# Fitting a nanobody to a mixed polar and hydrophobic site

The target was a plasmid stabilization protein from Bacteroidota, possibly a single domain of it. Its site mixed hydrophobic side chains with amides and charges, across helices and a stretch of strand. A binder had to cover the greasy parts while still giving the polar groups partners to replace the water they lost.

Target sequence: MGFTVIIKQSAQKQISKLPVAYQNKVKQVILALEKQPRPHGYIKLTGTDNIYRIRVGVYRIVYEIADKHLLIYIFDVEHRKDAYR

Starting nanobody sequence: QVQLQESGGGLVQAGGSLRLSCAASGHNLNNYVIGWFRQAPGKEREFVGAIRWSDGSTSYADSVKDRFTISRDNAKNTVYLEMNNLKPEDTAVYYCAANFAISSLRILPGAAAYWGQGTQVTVSS

Residues are numbered sequentially along each chain, not by an antibody scheme. All structures and all effects on binding were computed rather than measured. Each mutant was compared with the reference, the best design up to that point, and every replacement was in the nanobody.

## 1. A113I

A113, in CDR3, rested against the target's Q12. When A113I was tried, binding dropped sharply, per the model. No reliable pose emerged, suggesting that a branched side chain was too bulky where a methyl group had fitted.

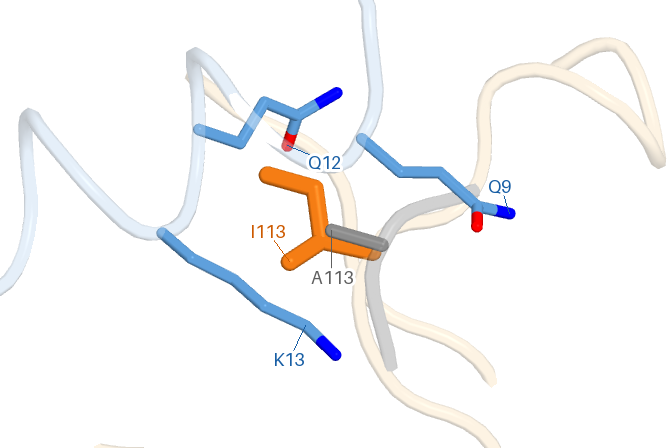
A113I overlaid on the earlier pose near target Q9, Q12 and K13, with the old side chain gray, the new one orange and target residues blue. The close-ups each come from a single predicted structure, whose polar contacts are dashed; only those that persist from model to model count as bonds in the text.

## 2. S103Y

S103, in CDR3, hydrogen-bonded to the target's E34 through both backbone and side chain. The S103Y variant was predicted to bind far worse. Its placement was uncertain. Tyrosine kept a hydroxyl, but probably held it too far out to reach the carboxylate as serine had.

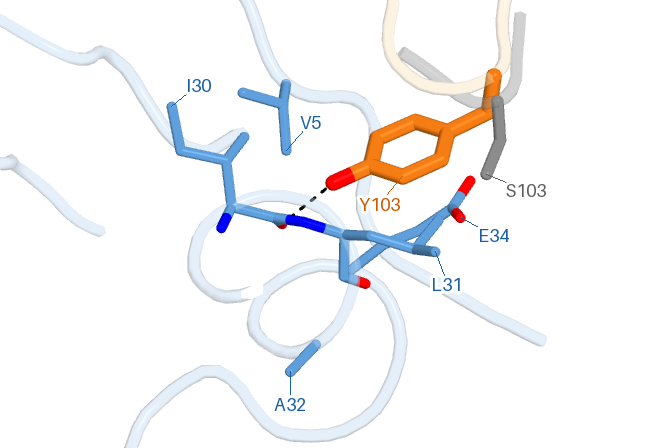
S103Y with target V5, I30, L31 and E34.

## 3. I102V

I102, in CDR3, packed against V5 on the target's strand. The predicted outcome of I102V was a gain of affinity. Valine touched both V5 and I7, so losing one carbon may have let this hydrophobic residue settle more snugly. The mutant became the reference.

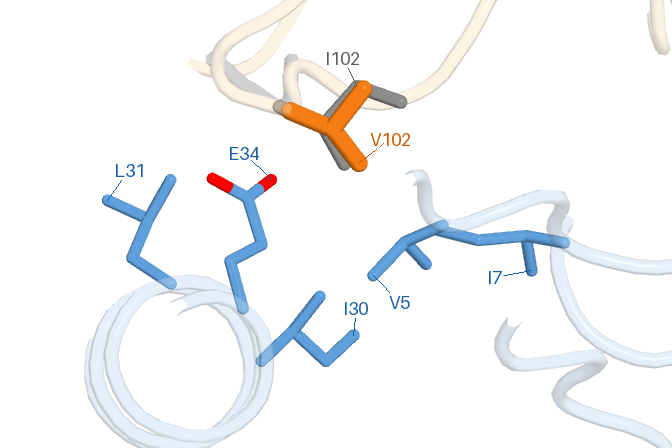
I102V with target V5, I7, I30, L31 and E34.

## 4. N31R

N31, in CDR1, hydrogen-bonded to the target's N24 and lay against its K27. On this prediction, N31R would make binding much weaker. The model found no convincing pose. Arginine plausibly overshot the short amide's partner and brought positive charge close to a lysine.

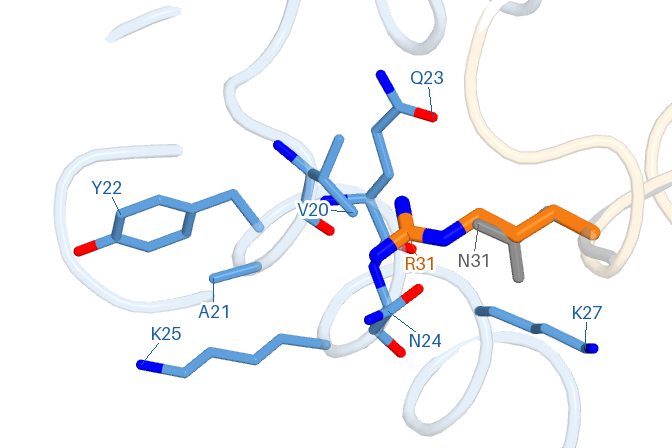
N31R overlaid on the earlier pose near target V20, Q23, N24 and K27.

## 5. Y32K

Y32, in CDR1, only grazed the target's S16. Introducing Y32K brought a steep decline in predicted binding. No dependable pose remained, which so faint a contact did not explain. The ring may have supported the nanobody's own loops, or the lysine-rich site may have disfavored another positive charge.

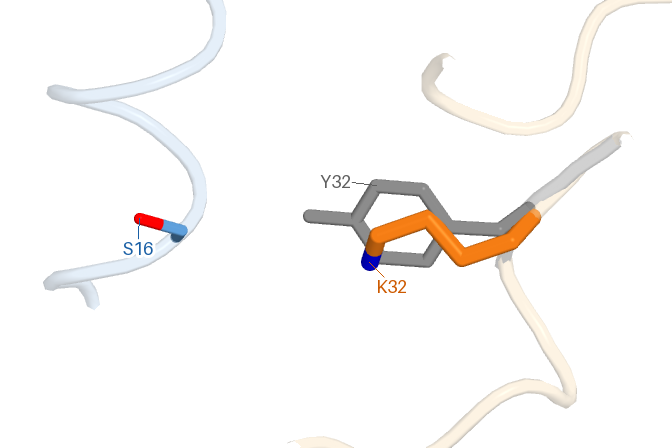
Y32K overlaid on the earlier pose near target S16.

## 6. A113L

This mutant returned to A113, the CDR3 alanine against the target's Q12. With A113L, modelled binding fell. The nanobody adopted a different pose, with leucine against the target's K27 and L31. As with isoleucine, the original arrangement seemed to lack room for a larger side chain.

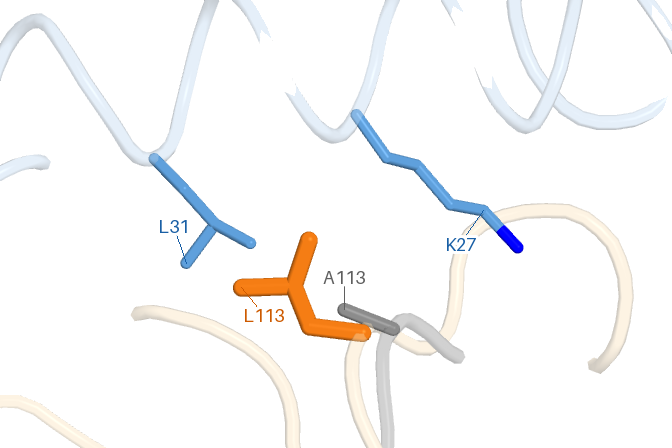
A113L with target K27 and L31, the old binder overlaid on the new pose.

## 7. N99D

N99, in CDR3, formed a hydrogen bond with the target's Q12. The N99D variant was expected to bind much worse. It could not be placed with confidence. Aspartate was almost the same shape as asparagine, so its negative charge, costly to shield from water, was a likely cause.

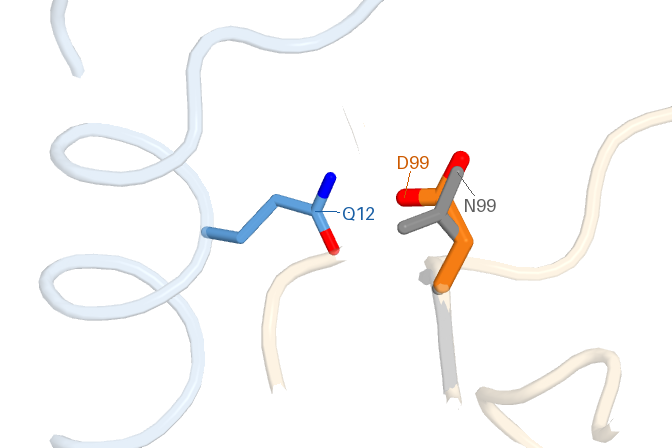
N99D overlaid on the earlier pose near target Q12.

## 8. F100W

F100, in CDR3, nestled among the target's I7, Q12, I15, K27 and I30, while its backbone hydrogen-bonded to Q12. For F100W, the prediction was a large loss of affinity. No trustworthy pose was found. A pocket that suited a phenyl ring was probably too tight for the larger indole.

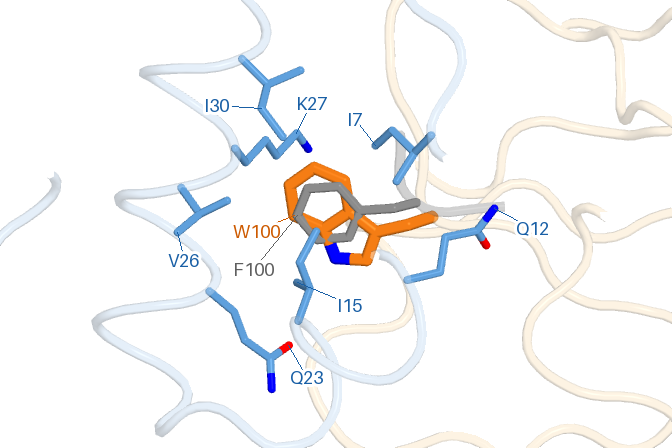
F100W with target I7, Q12, I15, K27 and I30.

## 9. F100H

The next replacement also concerned F100, whose ring sat between the target's isoleucines and its Q12 and K27. By this calculation, F100H would weaken binding greatly. The pose was again unresolved. Histidine was aromatic but smaller and polar, presumably a poor partner for the hydrocarbon lining.

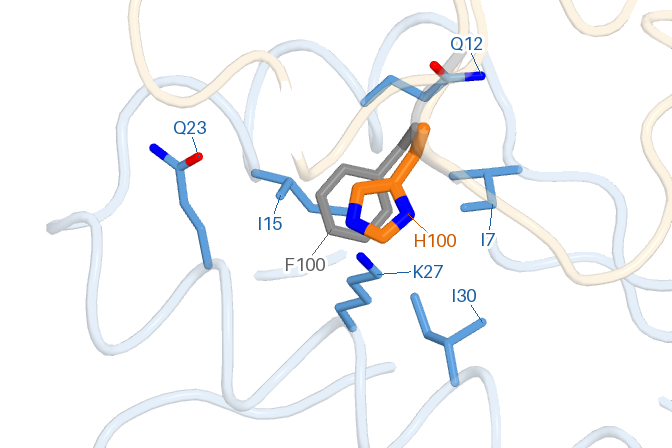
F100H overlaid on the earlier pose near target I7, I15, K27 and I30.

## 10. Y114K

Y114, in CDR3, leaned on the target's K13 and hydrogen-bonded to its S16. Introducing Y114K gave a decline in computed binding. Lysine made no lasting target contact, perhaps because it lacked a flat face and shared K13's charge. Elsewhere, the nanobody's Q1 gained a backbone-to-backbone hydrogen bond with target S16, and F100 traded packing on Q12 for Q23 and V26.

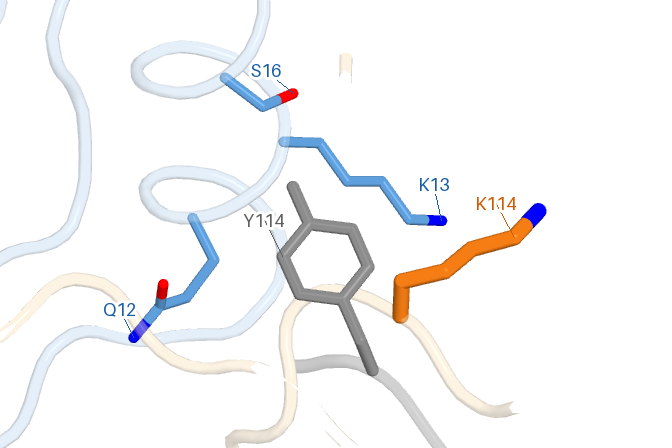
Y114K with target Q12, K13 and S16.

## 11. N99Q

In the reference, CDR3's N99 still hydrogen-bonded to the target's Q12. When N99Q was tried, binding rose, per the model. Glutamine scarcely brushed Q12, so the contacts did not explain the gain. Taken with aspartate, it suggested that a neutral amide mattered more than that particular hydrogen bond. This mutant, which retained I102V, became the reference.

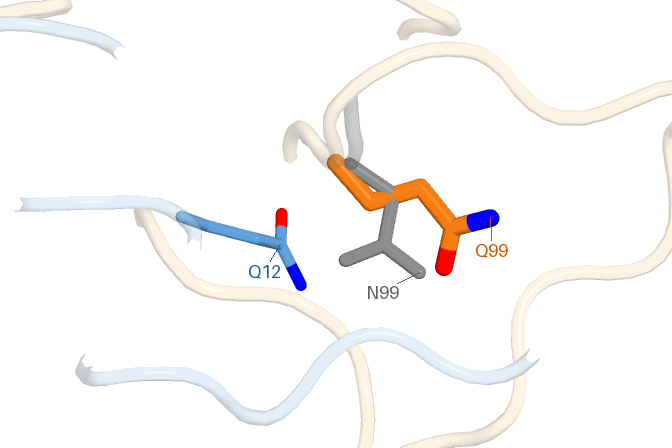
N99Q with target Q12.

## 12. F100R

F100 in CDR3 continued to contact the target's I7, Q12, I15, K27 and I30. The F100R variant was predicted to bind far worse. It yielded no credible pose. Arginine would have pushed a charge among isoleucines and beside K27, which fitted the inference that this pocket preferred a nonpolar ring of phenylalanine's size.

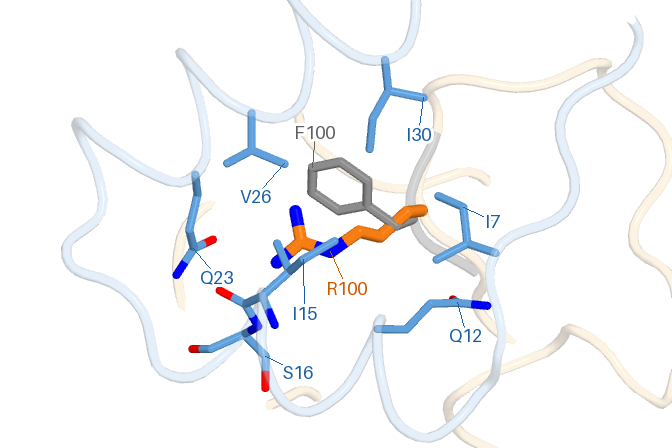
F100R overlaid on the earlier pose near target I7, Q12, I15 and I30.

## 13. S103K

S103 in CDR3 held the target's E34 with its backbone and its hydroxyl. The predicted result of S103K was a major loss of affinity. The backbone bond survived, but the side-chain bond disappeared, and the nanobody's A113 lost its packing on target Q9. Despite opposite charges, lysine formed no salt bridge with E34. Like tyrosine, it was probably too long.

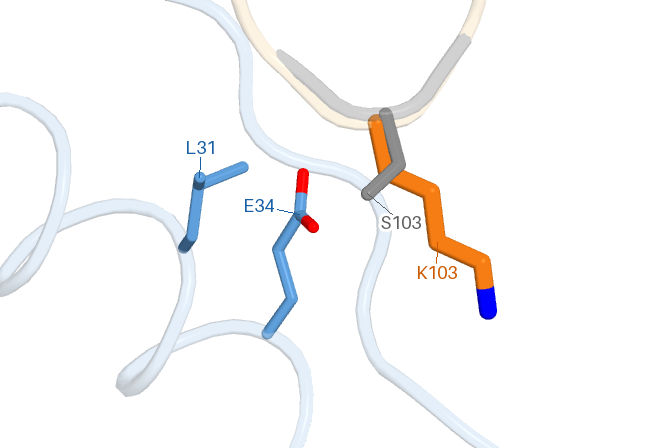
S103K with target L31 and E34.

## 14. N31Y

N31 in CDR1 now hydrogen-bonded to the target's N24 and K27, and also packed against K27. On this prediction, N31Y would leave binding much weaker. No pose was well supported. Neutral tyrosine fared badly just as arginine had, pointing to bulk or the lost amide rather than charge alone.

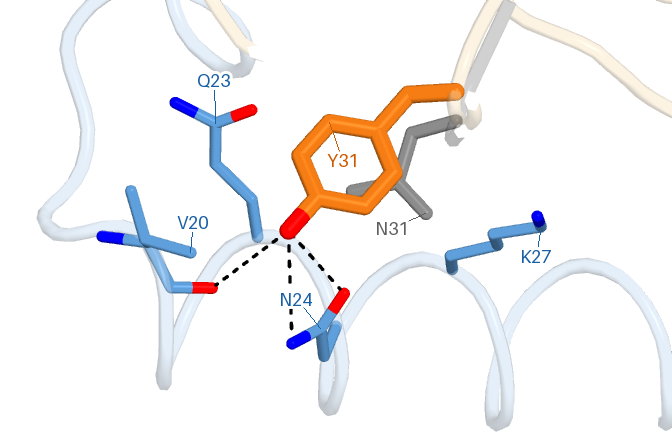
N31Y with target V20, Q23, N24 and K27.

## 15. Y114F

Y114 in CDR3 offered its ring to the target's K13 and its hydroxyl to S16. Introducing Y114F produced no real shift in predicted binding. Phenylalanine kept the K13 packing without the S16 bond, implying that the hydroxyl contributed little. The reference kept its tyrosine.

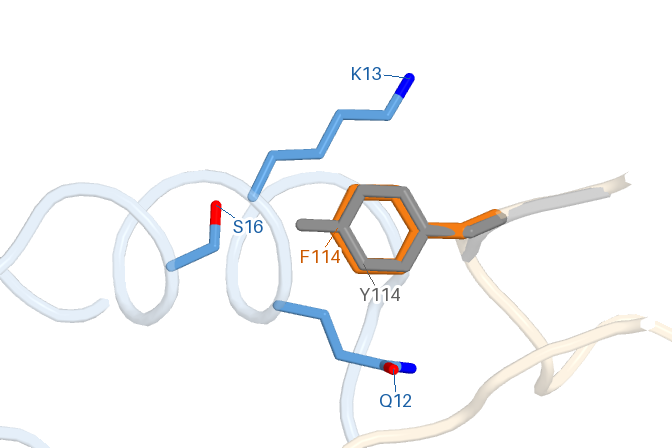
Y114F with target Q12, K13 and S16.

## 16. Y114L

The same CDR3 tyrosine, in contact with the target's K13 and S16, was replaced again. With Y114L, modelled binding dropped steeply. Leucine kept no stable hold on the target. The nanobody also lost the G110 and A112 backbone bonds to target Q9, and N31's packing on K27. Hydrophobicity alone seemed insufficient, and an aromatic ring may have helped seat the whole loop.

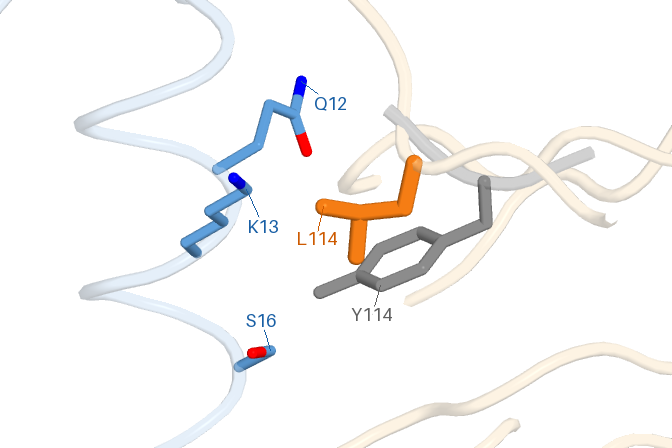
Y114L with target Q12, K13 and S16.

## 17. N30V

N30, in CDR1, hydrogen-bonded through its backbone to the target's K27. The N30V variant was computed to bind much worse. No clear pose emerged. Valine had the same backbone groups, so the contact alone did not explain this, but its branching may have disfavored a loop shape that asparagine allowed.

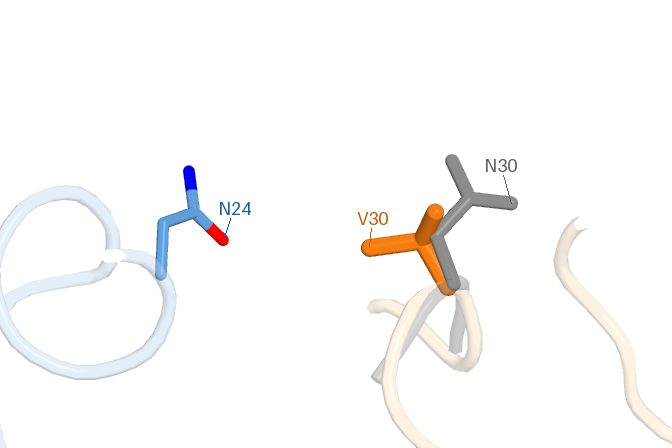
N30V overlaid on the earlier pose near target N24.

## What the target wanted

The best design overall carried I102V and N99Q. It was predicted to bind far better than the start, with moderate confidence in its modelled interface.

Final nanobody sequence: QVQLQESGGGLVQAGGSLRLSCAASGHNLNNYVIGWFRQAPGKEREFVGAIRWSDGSTSYADSVKDRFTISRDNAKNTVYLEMNNLKPEDTAVYYCAAQFAVSSLRILPGAAAYWGQGTQVTVSS

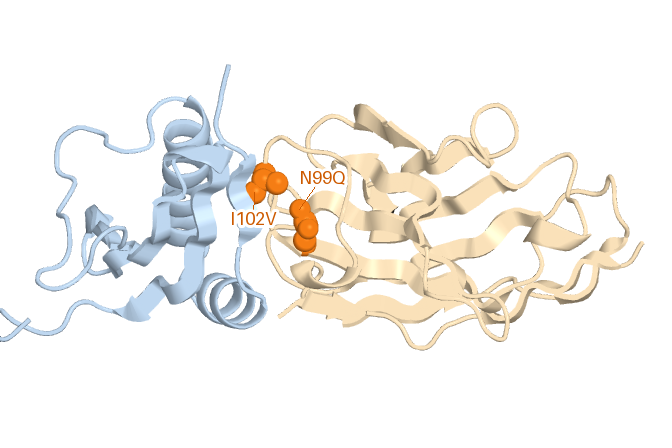
The final complex, with the target pale blue, the nanobody pale orange and side chains that differ from the start as orange spheres.

The predictions favored a hydrophobic core in CDR3, with phenylalanine at 100 among the target's I7, I15 and I30, and a compact valine at 102 against V5 and I7. They favored serine at 103 for the target's E34, alanine at 113 against Q9 and Q12, and tyrosine or phenylalanine at 114 against K13. The nanobody's backbone at 110 to 112 added hydrogen bonds to Q9 and Q12. At 99, neutral glutamine was preferred despite little direct contact.

In CDR1, the predictions favored keeping asparagine at 30 and 31, facing the target's K27 and N24, and tyrosine over lysine at 32. The nanobody's N28 rested on target V20, but was never varied.

The changes to avoid, according to these predictions, were extra bulk at 31, 100, 103 and 113, a polar residue at 100, branching at 30, an acid at 99 and loss of the ring at 114. Every lysine or arginine introduced lowered predicted binding, even beside the target's E34.